# Changing a nanobody's side chains against dynein light chain roadblock

The starting design is a 123-residue nanobody with no reliably modelled position on its target, dynein light chain roadblock from Bilateria. All structures and changes in binding described here are computed predictions, not measurements.

Target sequence: MSSDIEETIKRIQSQKGVVGVIIMDNIGRAIRSTLDDETTNQHSLSLHQLCDKSKNTVKEMDASNDLTFLRLRTKKNEILVAPDKEYMIAVIYKAPA

Starting nanobody: DVQLVESGGGLVQPGGSLRLSCAASGRGVSRYTKGWFRQAPGKEREFIGAIRASGGSPYYALSEYGRFTISRDNSKNTLYLQMNSLRPEDTAVYYCAAGVLLFLPDVAVVDYWGQGTLVTVSS

In silico complex, binder last:
């Protein structure tokens, strides 16, 4: 992970409402996180599996289409998940009151 | 490190088309996700769309259906915004932007901005 990536993660984390940033490898292991280990471990594999399933669903519906990001809104927060070739990025933030 | 130079802005009549270009240069520029934003007078800067550094399909803000198309040159350092069926409300300064990891519609973490190119849609 280059220093540019580390600085970008810091800048994402400093955005209004952002609670955490998790970067996962292509099998769902967290490789960088701004959250504590317990929270990171609880969610990284599950978010990766959901994103992979969602990618396949989009392709099954239209083979010429691509999933670009996934948005989950929950009781406590909102989670944005974006797949990439080498890794997957999750940004967790608290929805404005 | 990275420089972004927009061009192609100008005055165009409603219903017309315009193609904006963004020449990107600098160390490591190919590793940046690149995209377009705009800012109309008196409004906040608005995300239009982007292409990830890793490739793949361009993605767009939900409000930008069908009239705007983002593409990238085979020389890999030039980004385009094709705007069709232009309306007076498209009048804005259009900015090229670059970021290391991602542009999400709600989380605009931009590392580099261009200076902008003005597009005026008026009869």

Residues are numbered sequentially along each chain, not by an antibody scheme. Each candidate is made from and compared with the reference, the best design so far. The replacements fall in CDR1, CDR2 and CDR3, the loops a nanobody typically uses for recognition.

1. P105A, in the binder's CDR3, is predicted to weaken binding. Proline restricts the backbone, so alanine may loosen the loop, but neither design is placed reliably enough to check this. The starting design remains the reference.

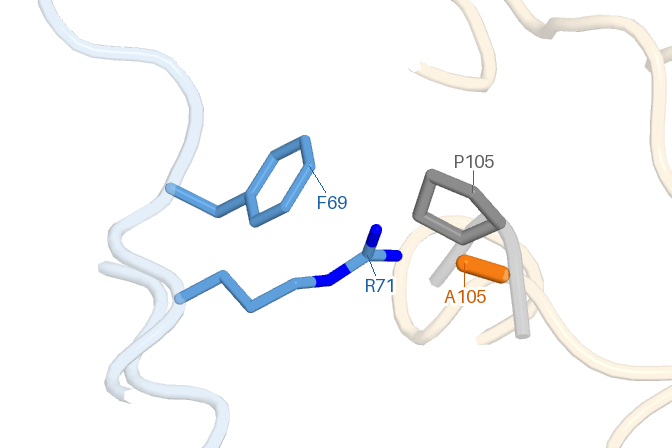
P105A with target F69 and R71, showing the old side chain in gray, the new one in orange and target residues in blue. These views use one predicted model apiece and draw its polar contacts as dashes; the text counts only contacts that most of the models share.

2. With D106Q in CDR3, predicted affinity decreases. Glutamine removes a negative charge and lengthens the side chain while keeping it polar. There are no dependable contacts to explain the loss, and the replacement is dropped.

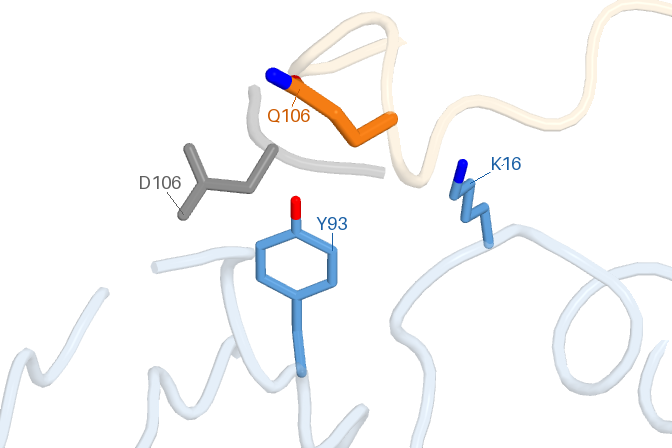
D106Q with target K16 and Y93, the old binder laid onto the new pose.

3. L101K, also in CDR3, is expected to hurt binding. A charged lysine is costlier to bury than leucine, which is one possible reason, although the placement remains uncertain. The binder keeps L101.

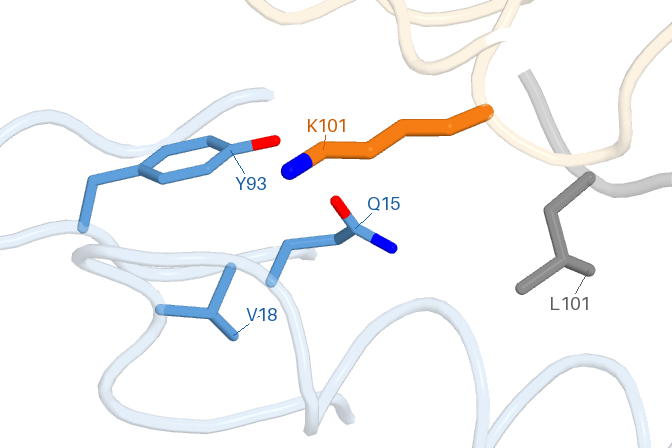
L101K with target Q15, V18 and Y93, the old binder superimposed on the new pose.

4. T33P/F103I, spanning CDR1 and CDR3, is predicted to impair binding. Proline removes a backbone hydrogen-bond donor, while isoleucine trades an aromatic ring for a branched chain. Their effects cannot be separated here, no trustworthy pose emerges, and the pair is set aside.

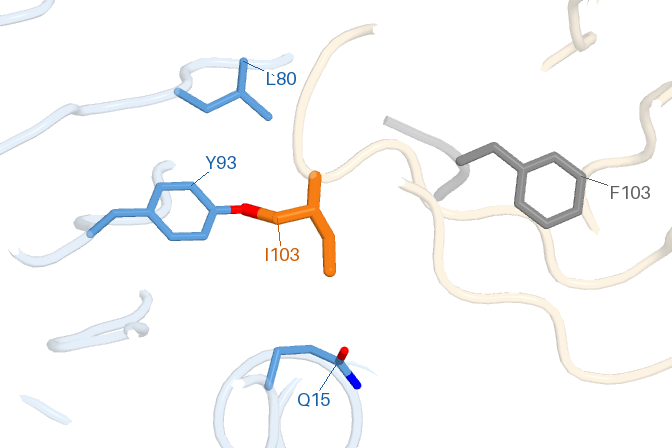
F103I with target Q15, L80 and Y93, the old binder overlaid on the new pose.

5. Predicted affinity decreases with V110W in CDR3. Tryptophan is much bulkier than valine and may be hard to accommodate, but without a settled pose this is conjecture. The reference is unchanged.

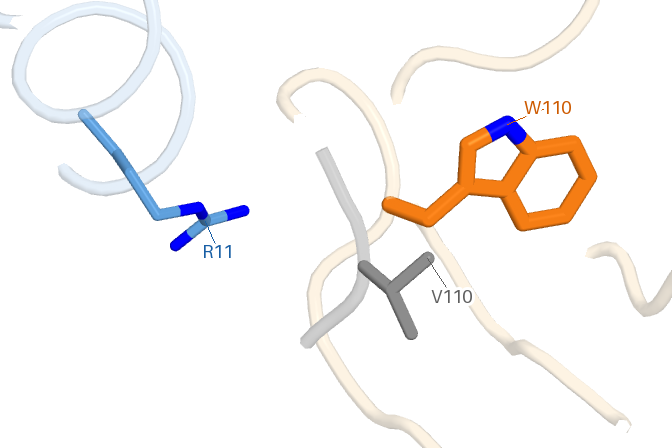
V110W shown with target R11.

6. S57Y, in CDR2, is predicted to weaken binding. The side chain keeps a hydroxyl but carries it on a large ring, much farther from the backbone. The uncertain placement offers no explanation, and serine stays.

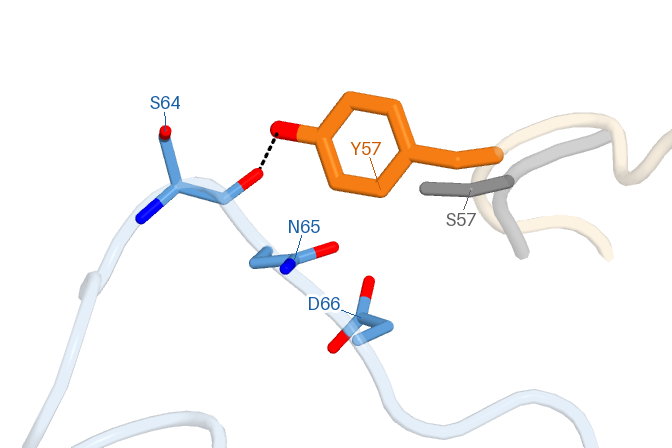
S57Y with target S64, N65 and D66.

7. V100A, in CDR3, leaves predicted binding about the same. Trimming two methyl groups brings no evident gain or cost, and the binder's position is still unresolved. The reference retains valine.

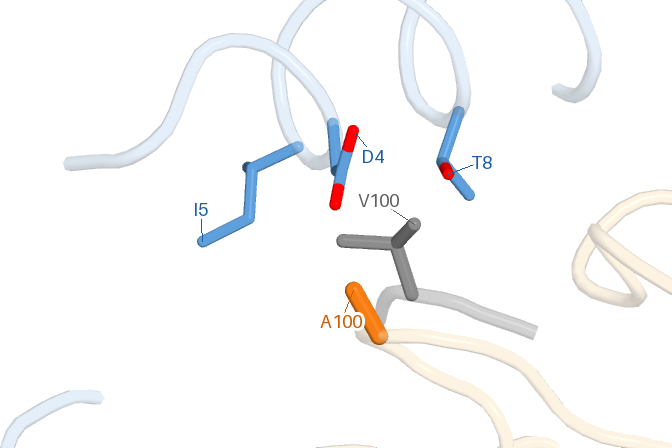
V100A with target D4, I5 and T8.

8. S54D, in CDR2, is expected to hurt binding. A small neutral side chain becomes negatively charged, but neither model establishes what that charge would face. The replacement is not carried forward.

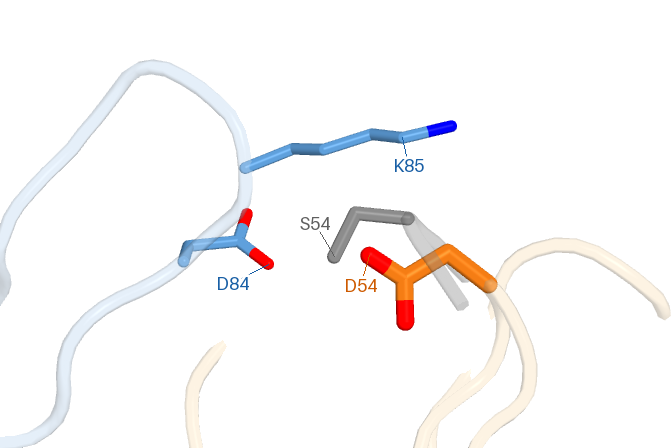
S54D with target D84 and K85.

9. With Y59L/V109A, in CDR2 and CDR3, the modelled interface improves. The nanobody now takes a well-defined position: its L59 rests against target loop residues T68 and F69, while its A109 only grazes T8 and R11 on a target helix. Both side chains are smaller than before, which may let the loops settle, but neither replacement can be credited alone. This candidate becomes the reference.

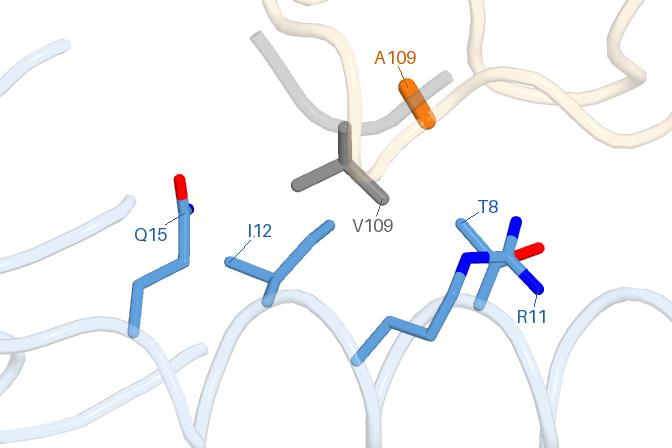
V109A with target T8, R11, I12 and Q15.

10. V29F, in CDR1, makes little difference to predicted affinity. Neither valine nor phenylalanine keeps a consistent contact with the target, so the added nonpolar surface apparently goes unused. The binder keeps V29.

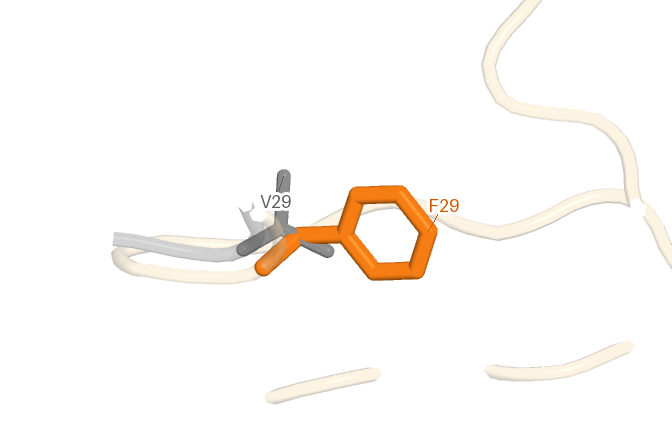
V29F, with no target residue close enough to draw.

11. L59Y/A108E, in CDR2 and CDR3, is predicted to weaken binding greatly. In the reference, binder L59 lies against target T68 and F69, and binder A108 nestles against target R11, I12 and Q15, with a backbone hydrogen bond to R11. The candidate loses its defined pose. Glutamate might seem a good partner for arginine, yet it may not fit where alanine does; the restored tyrosine could equally be responsible. Neither is kept.

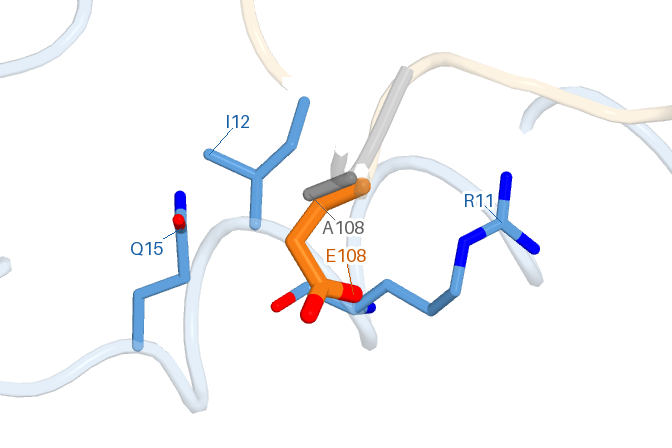
A108E with target R11, I12 and Q15, the variant laid onto the earlier design's pose.

12. F103I alone, in CDR3, is predicted to strengthen binding. Phenylalanine contacts target A82, P83, D84 and I89, and isoleucine exchanges P83 for Y87. Nearby, binder V100 gains a backbone hydrogen bond to target Y87 and binder L101 reaches target I5 and I23, although binder L104 loses target I89. The smaller side chain seems to let the loop seat better, and this candidate becomes the reference. Candidate 4 includes the same replacement, but with T33P and in another background, so a discarded pair need not rule out its parts.

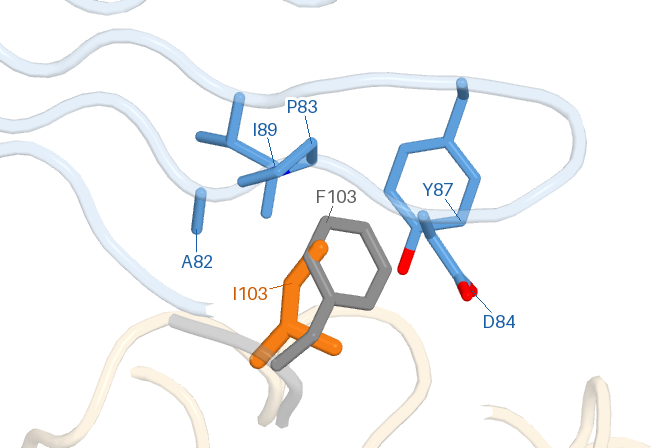
F103I with target A82, P83, D84, Y87 and I89.

13. The modelled interface deteriorates with S57H in CDR2. Serine both touches target D66 and hydrogen-bonds to it, whereas histidine keeps only the touch. Binder L101 also gains target I12 and loses Y87. A short hydroxyl-bearing side chain probably suits this carboxylate, which would fit the S57Y result too. Serine is retained.

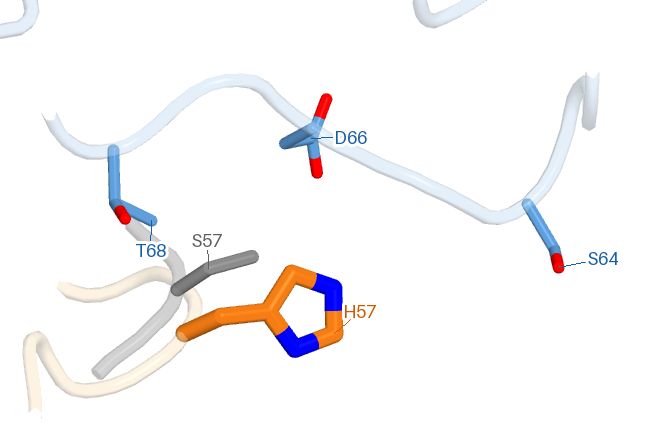
S57H with target S64, D66 and T68.

14. S57R/P105S, in CDR2 and CDR3, is predicted to impair binding severely. The reference has a hydrogen bond from binder S57 to target D66, and binder P105 sits against target F69; the candidate can no longer be placed reliably. Arginine may be too long despite its complementary charge, and serine lacks proline's rigid nonpolar ring. Either or both could matter, and the reference stands.

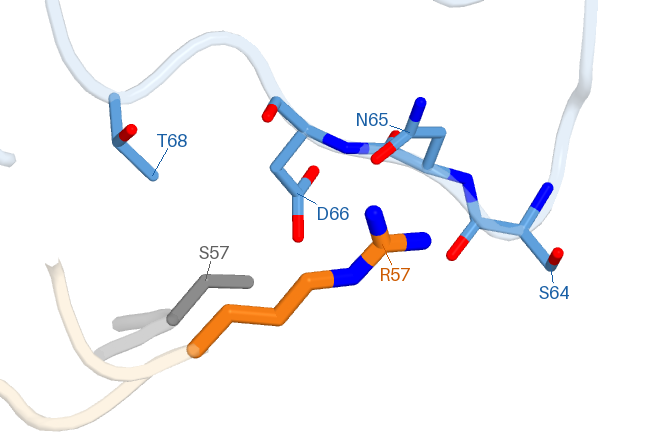
S57R with target S64, N65, D66 and T68, the variant overlaid on the earlier design's pose.

15. With R52G in CDR2, predicted affinity decreases. Arginine hydrogen-bonds to the backbone of target T68 and P83 and lies against target D84, forming a salt bridge. Glycine, with no side chain, makes no lasting contact. Binder S57 also loses its packing against target D66, and a new backbone hydrogen bond from binder S54 to target K85 apparently cannot compensate. R52 stays.

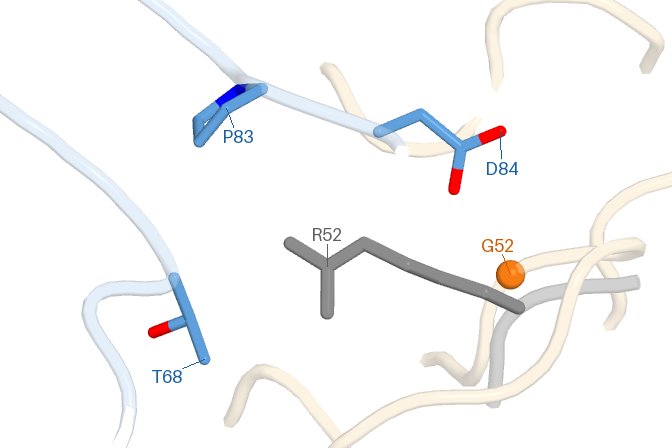
R52G with target T68, P83 and D84.

16. S54M, in CDR2, is expected to hurt binding. Serine hydrogen-bonds to target D84 and leans on K85, while methionine makes only a backbone hydrogen bond to K85. The missing hydroxyl is a likely cause, and the aspartate in candidate 8 lacks this donor as well. The reference keeps serine.

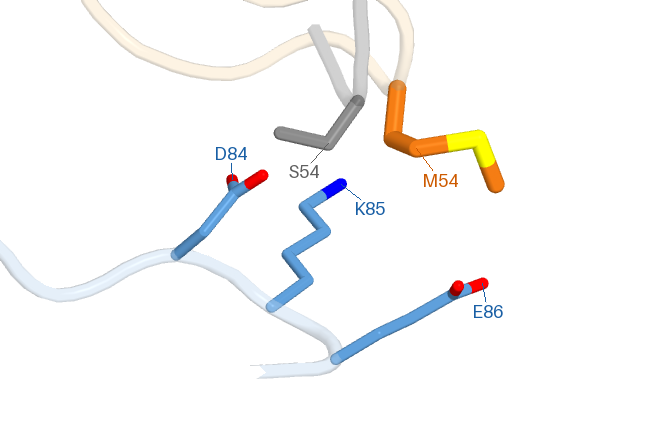
S54M with target D84, K85 and E86.

17. D106I, in CDR3, is predicted to improve binding. Aspartate's hydrogen bond to target Q15 gives way to nonpolar contact with target I12. Binder L104 meanwhile leaves I12 for target strand residues A82 and I89. Hydrophobic packing seems worth more here than the polar bond, consistent with D106Q, which removes the charge but stays polar. This candidate becomes the reference.

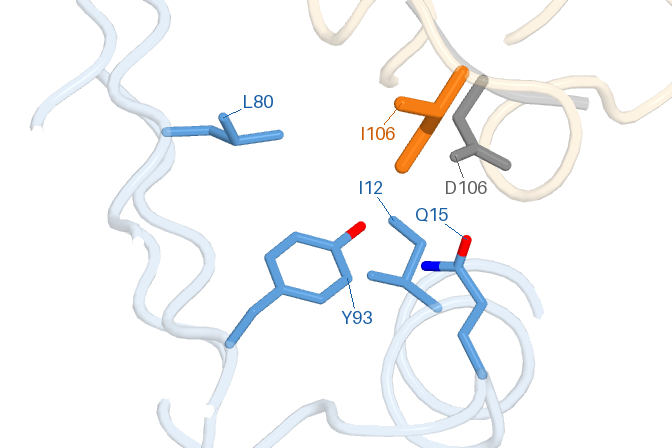
D106I with target I12, Q15, L80 and Y93.

The best design overall is candidate 17, carrying Y59L/F103I/D106I/V109A. Its predicted binding is far better than that of the starting design, and its interface is modelled with confidence.

Final nanobody: DVQLVESGGGLVQPGGSLRLSCAASGRGVSRYTKGWFRQAPGKEREFIGAIRASGGSPLYALSEYGRFTISRDNSKNTLYLQMNSLRPEDTAVYYCAAGVLLILPIVAAVDYWGQGTLVTVSS

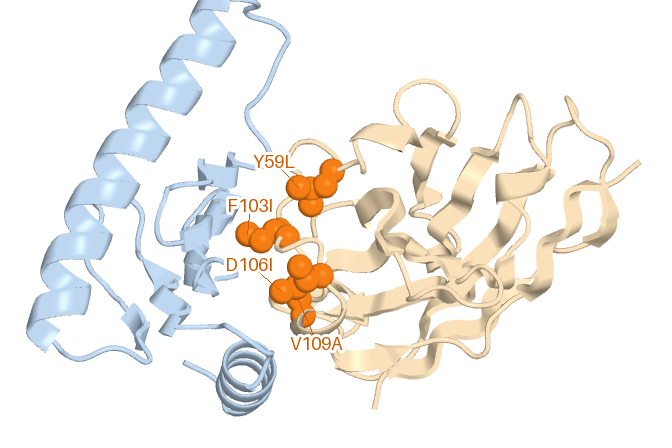
The whole final complex, with the target pale blue, the binder pale orange and side chains that differ from the start as orange spheres.

Against this target, the predictions favor a CDR3 that lays aliphatic side chains across a largely nonpolar surface of helix and strands. Binder V100 meets target I5, L101 meets T8, I23, Y87 and I89, and I103 and L104 share target A82 and I89. Binder P105 covers target F69, and I106 covers I12. The isoleucines at 103 and 106 have the most direct support, since each helps as a single replacement.

Polar contacts complete the modelled interface. In CDR2, the predictions favor arginine at 52 and small hydroxyl side chains at 54 and 57, facing the acidic target residues D84 and D66. At the helix, binder A108 and V110 make backbone hydrogen bonds to target R11, while binder D111, never varied, forms a salt bridge with R11 and a hydrogen bond to target T8. Binder L59 and A109 are supported only as a pair.

The predictions argue against larger side chains at binder positions 54 and 57, glycine at 52, lysine at 101, loss of proline at 105 and tryptophan at 110, though the last three rest on uncertain poses. Glutamate at 108 is suspect but untested alone. Overall, they favor compact nonpolar side chains in the middle of CDR3, with the hydrogen bonds of CDR2 left intact.